Improving a minibinder against a Halobacteriovorax DUF306 protein

The target is a DUF306 domain-containing protein from Halobacteriovorax.

Target sequence: MKTILFITSIFLFSCATIKEAKNQNILGKWKVTNIQNVEIPKEVDSHFNFQMEDKLGGNSSCNNYFATYKVKGSEVMISQSGSTKKLCFGKLNNYEFLFFQSLPLVHRFETERNHLTLFSKEGKVLFKATRD

Starting binder sequence: EEFDEDEYEFYKKYRFEYEGETRYMYVYKKGDEYRAKVKHDGEYKYMYFAGPNGYDDMPYEYLKRKDIDVEEVE

All structures and outcomes here are computed predictions, untested by experiment.

Trial 1 edits the starting binder, our first reference: M to F at position 47 and D to G at 67. M47, on strand 4, touches target F89 and N93; loop residue D67 grazes target K85. Predicted binding is lower. F47 shifts to target L87, C88 and F89, while binder A50 loses its hydrogen bond to target N94, suggesting that the ring disturbs the fit.

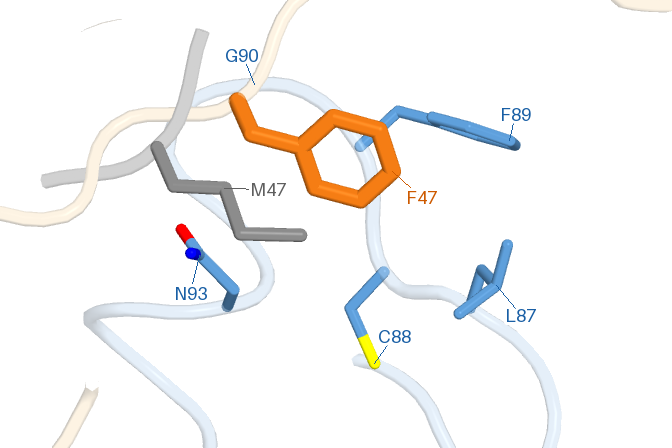
M to F at 47 near target L87, F89 and N93, with the old side chain gray, the new one orange and target residues blue. Here and below, any dashes link polar atoms that lie close in one sampled model; only those that persist from model to model count as bonds in the text.

Trial 2 makes F to Y at position 49 and L to M at 63. F49, on strand 4, touches target N93; L63, in the helix, grazes target L87. The variant is predicted to lower affinity. M63 rests against L87, but Y49 only skims N93 and N94, perhaps because its hydroxyl fits poorly.

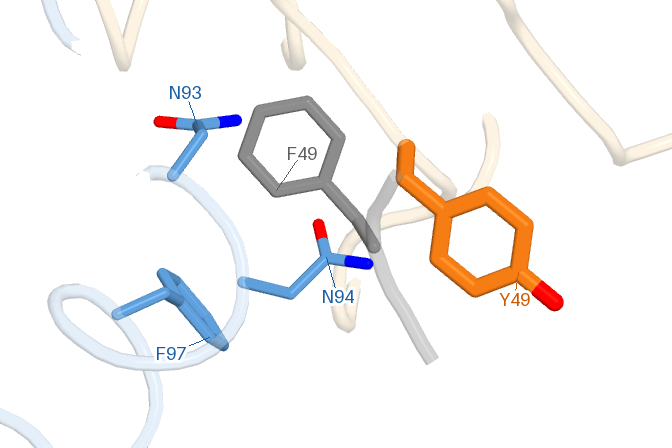
F to Y at 49, with target N93, N94 and F97.

Trial 3 makes Y to M at position 18 and M to Y at 47. Y18, on strand 1, touches target L87 and hydrogen-bonds to its backbone; M47 meets target F89 and N93. The pair greatly weakens predicted binding. No reliable complex emerges, though methionine clearly cannot supply tyrosine's hydroxyl.

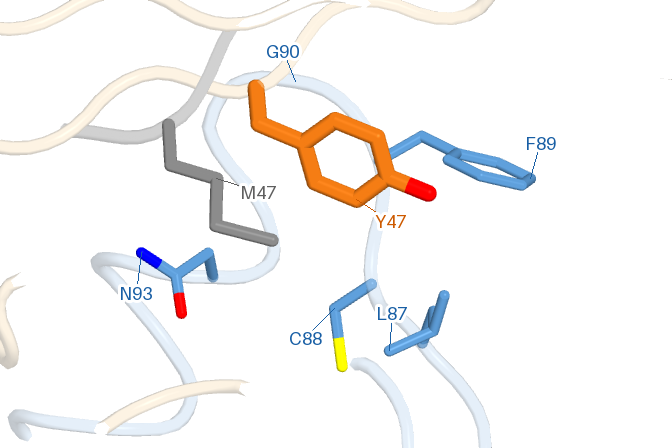
M to Y at 47, with target L87, F89 and N93.

Trial 4 makes F to W at position 16, Y to K at 46 and 62, and L to E at 63. F16 and L63 lie by target L87, and Y46 pairs backbones with target G90. Helix residue Y62 touches target L87, N93 and F97 and hydrogen-bonds to C88 and E96. Computed affinity falls far below the reference. The binder cannot be placed with confidence; new charges facing a largely hydrophobic patch may be responsible.

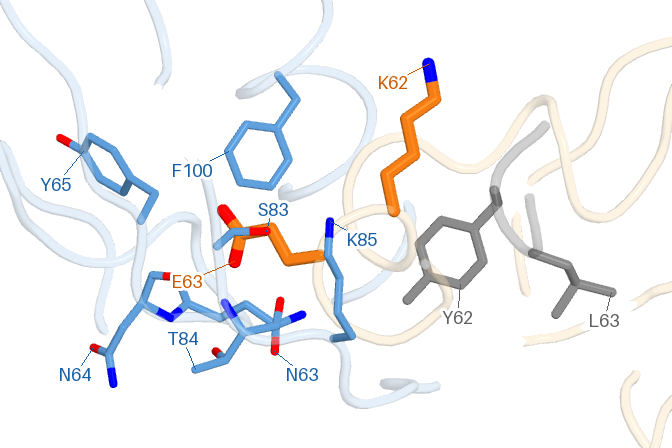
Y to K at 62 and L to E at 63, overlaid on the reference pose, near target T84, K85 and F100.

Trial 5 makes E to R at position 1, F to Y at 49, D to G at 67 and I to Y at 68. E1 and D67 graze target G90 and K85, while F49 and I68 touch target N93 and L87, respectively. For predicted binding, the set is highly detrimental. The pose is too uncertain to explain why.

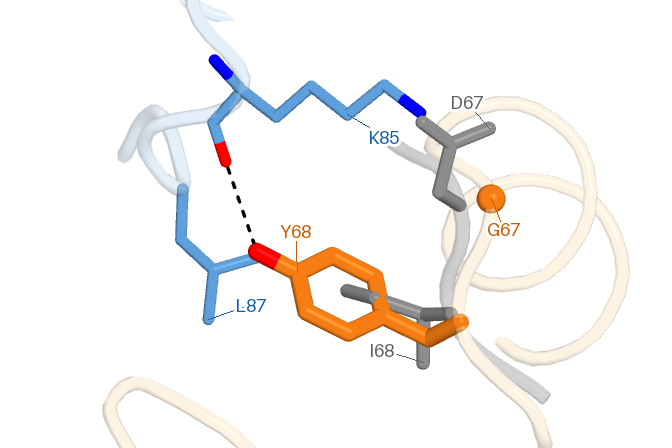
I to Y at 68 and D to G at 67, with target K85 and L87.

Trial 6 makes E to F at position 1, Y to F at 48 and 62, and A to D at 50. E1 and Y48 lie by target G90, the backbones of Y48 and A50 bond to target N93 and N94, and Y62 bonds to target C88 and E96. The modelled hold stays about as it was. F62 loses both hydrogen bonds, but F1 and F48 lie against target G90 and K91, possibly compensating. The starting design remains the reference.

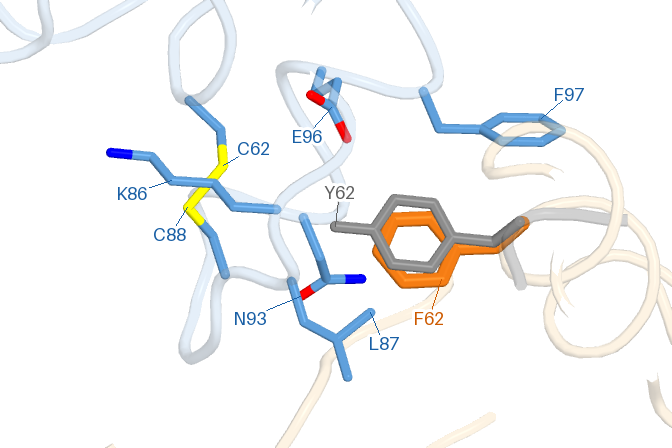
Y to F at 62, with target L87, C88, N93, E96 and F97.

Trial 7 makes two loop edits, A to S at position 50 and N to K at 53. A50 bonds through its backbone to target N94, and N53 touches target Q101. Predicted binding is higher. S50 keeps the backbone bond and adds a hydrogen bond to N94, while K53 has no lasting contact. The small hydroxyl is the likelier cause, though it is not tested alone. Both edits enter the reference.

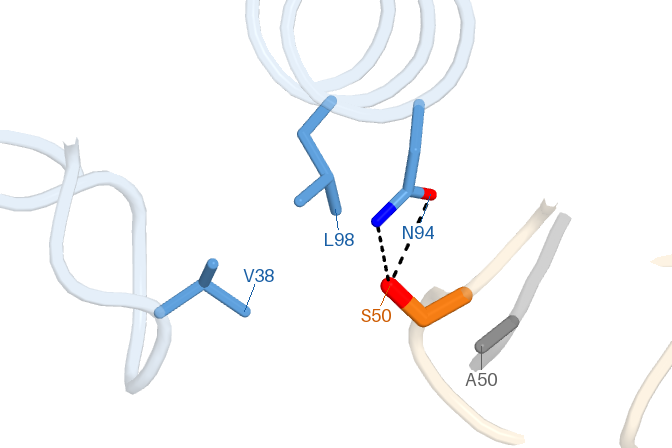
A to S at 50, with target V38, N94 and L98.

Trial 8 makes F to I at position 49 and M to Q at helix position 58. In the reference, both old residues touch target F97. The variant is predicted to lower affinity. Neither replacement keeps a stable contact, suggesting that F97 needs hydrophobic cover within reach.

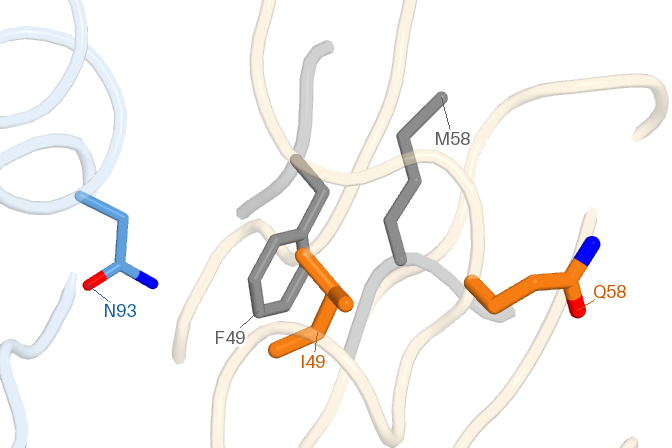
F to I at 49 and M to Q at 58, with target N93 and the old binder overlaid on the new pose.

Trial 9 makes R to Y at position 23 and Y to D at 55. R23, on strand 2, has no lasting contact; loop residue Y55 touches target Q101. The pair improves predicted binding. Y23 just grazes target F89 and D55 leaves the interface, so the contacts do not explain the gain. Both edits are carried forward.

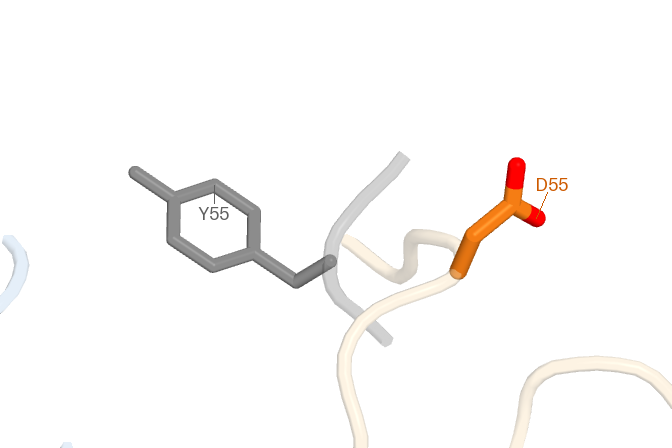
Y to D at 55, with the old binder overlaid on the new pose.

Trial 10 makes K to N at position 53 and V to I at 73, both loop sites without stable target contacts. Computed affinity is lower than the reference. N53 skims target Q101, but binder S50 loses its side-chain bond to target N94, a plausible cost.

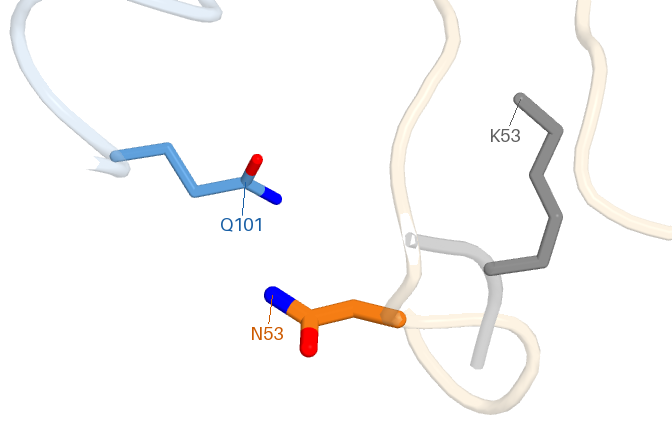
K to N at 53, with target Q101.

Trial 11 makes K to N at position 53 and R to K at 65. K53 is unengaged, and helix residue R65 bonds through its backbone to target K85. For predicted binding, the pair is detrimental. K65 keeps that bond, N53 touches target Q101, and binder M47 loses contact with target L87. No clear cause stands out.

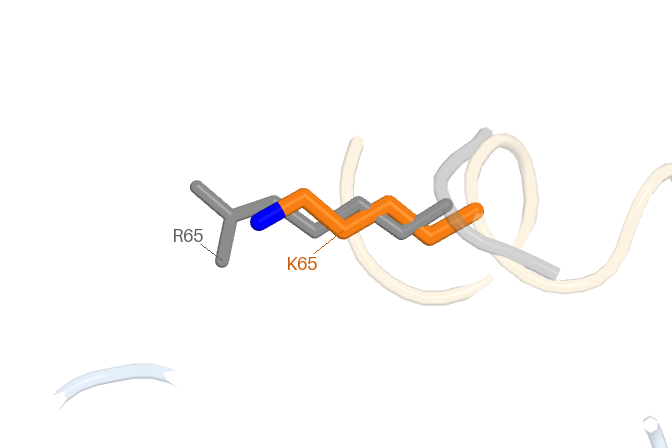
R to K at binder position 65.

Trial 12 makes Y to T at position 24, K to N at 53, M to V at 58 and R to K at 65. Y24, on strand 2, and K53 are unengaged; M58 touches target F97, and R65 bonds to target K85. The modelled hold is tighter. V58 and K65 keep those contacts, T24 makes none, and N53 now touches F97 and hydrogen-bonds to target Q101. Comparison with trial 11 points to T24, V58 or both; the smaller valine may let N53 approach. All four edits join the reference.

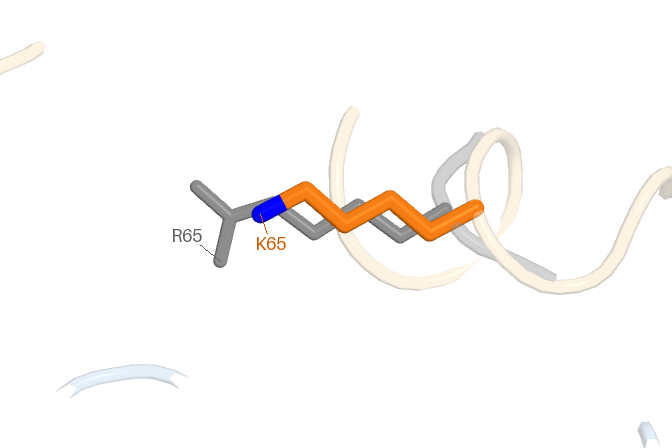
R to K at binder position 65.

Trial 13 makes Y to N at position 48, P to Y at 52, N to I at 53 and V to F at 58. Y48 touches target G90 and N94, P52 and N53 bond to target Q101, and N53 and V58 touch target F97. Predicted binding is much lower. N48 keeps only its backbone bond to target N93, and the Q101 bonds vanish. Y52 reaches F97, but binder positions 49, 53, 58 and 62 all lose it, probably a poor exchange.

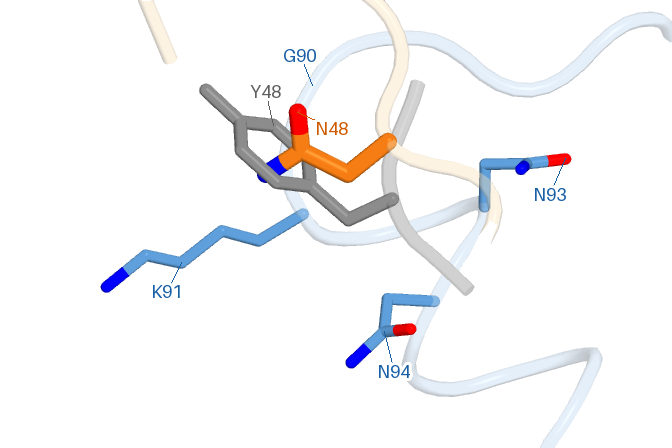
Y to N at 48, with target G90, K91, N93 and N94.

Trial 14 makes K to Y at position 39, on strand 3, and P to F at 59, in the helix. Neither old residue steadily contacts the target. The variant is predicted to lower affinity. The replacements are also unengaged, yet binder S50 and P52 lose hydrogen bonds to target N94 and Q101, suggesting an indirect shift of their loop.

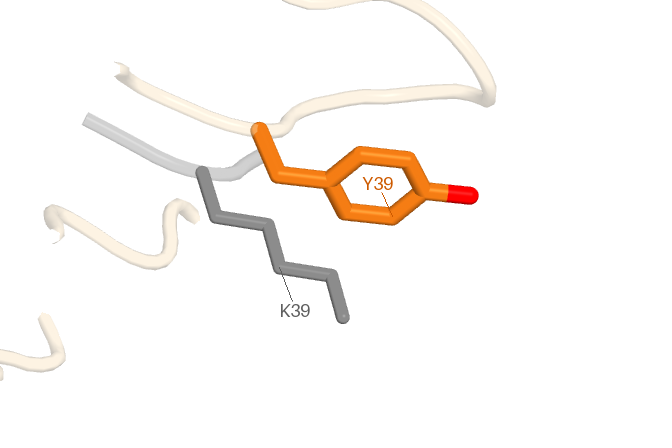
K to Y at binder position 39.

Trial 15 makes M to T at position 47 and F to M at 49. M47 touches target F89 and N93, and F49 touches target F97. The pair greatly weakens predicted binding. No dependable pose results; reduced hydrophobic cover from strand 4 is a possible reason.

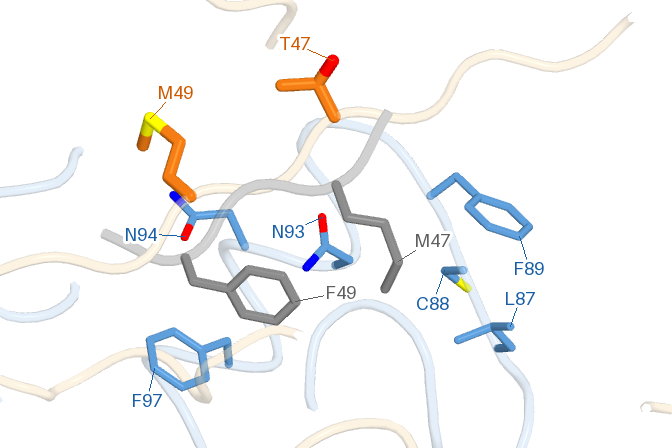
M to T at 47 and F to M at 49, overlaid on the reference pose, with target F89, N93 and F97.

Trial 16 makes K to L at position 45 and Y to F at 62. K45, on strand 4, lies against target F89; Y62 touches target N93 and F97 and bonds to E96 and the N93 backbone. Computed affinity is far below the reference. L45 still meets F89, but F62 keeps only F97. The missing hydroxyl may matter more here than in trial 6, or L45 may be at fault.

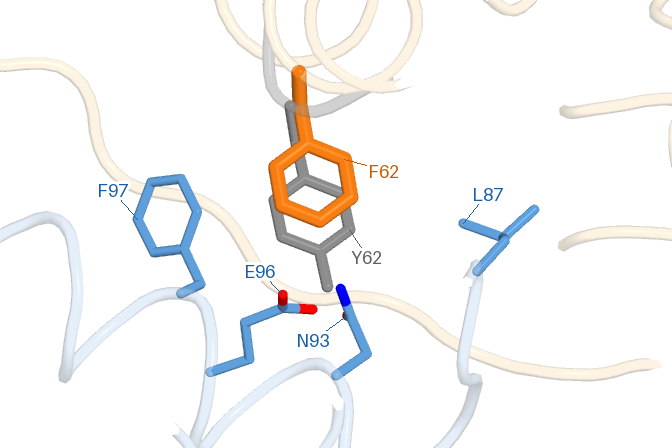
Y to F at 62, with target L87, N93, E96 and F97.

Trial 17 makes E to D at position 1 and S to K at 50. E1 grazes target K91, and S50 bonds to target N94 through backbone and side chain. The modelled hold is looser. D1 stays peripheral, while K50 trades N94 for a backbone bond to target Q101, which binder P52 and N53 release. The long lysine probably displaces the loop.

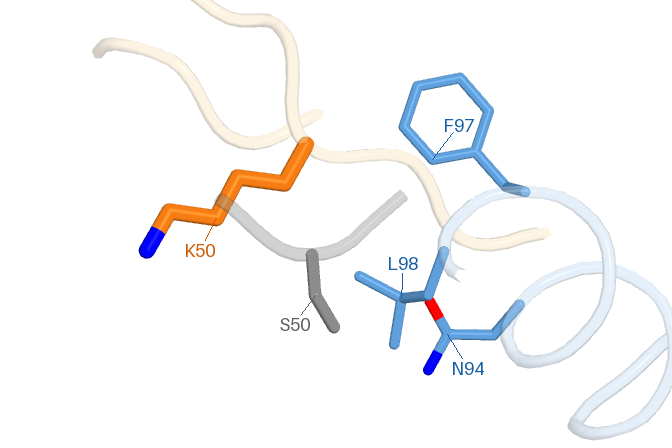
S to K at 50, with target N94, F97 and L98.

The best design is that of trial 12, predicted to bind far better than the start. It carries Y23, T24, S50, D55, V58 and K65, with position 53 back at its original N.

Final binder sequence: EEFDEDEYEFYKKYRFEYEGETYTMYVYKKGDEYRAKVKHDGEYKYMYFSGPNGDDDVPYEYLKKKDIDVEEVE

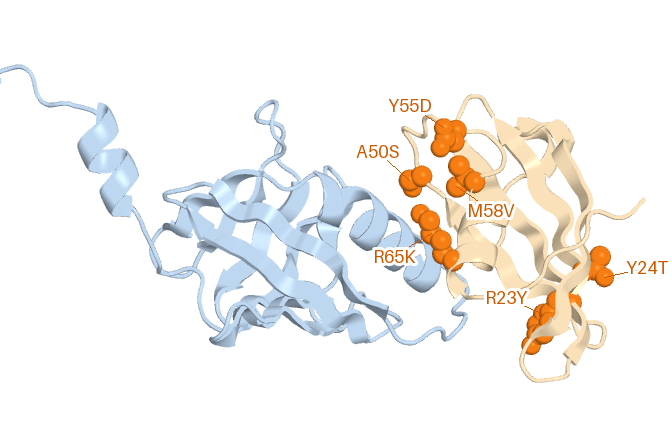
The final complex, with the target pale blue, the binder pale orange and side chains that differ from the start as orange spheres.

The predictions favor a binder that covers three hydrophobic target residues. Target L87 is met by binder F16, Y18, L63 and K66; target F89 by binder Y23, V38, K45 and M47; and target F97 by binder F49, N53, V58 and Y62. Backbone bonds from binder Y46 and Y48 to target G90 and N93 align strand 4, and binder K66 and D67 form salt bridges with target E96 and K85.

The favored side chains on the binder are a flexible methionine at 47, phenylalanine at 49, a small hydroxyl at 50 for target N94, an aliphatic group at 58, and tyrosines at 18 and 62 that both pack and hydrogen-bond. Asparagine at 53 appears useful only when its surroundings let it bond to target Q101.

The predictions argue against rings or threonine at 47, replacing F49, lysine at 50, glutamine or phenylalanine at 58, and charges at 62 and 63. Because every trial combines edits, each of these single-position preferences is an inference.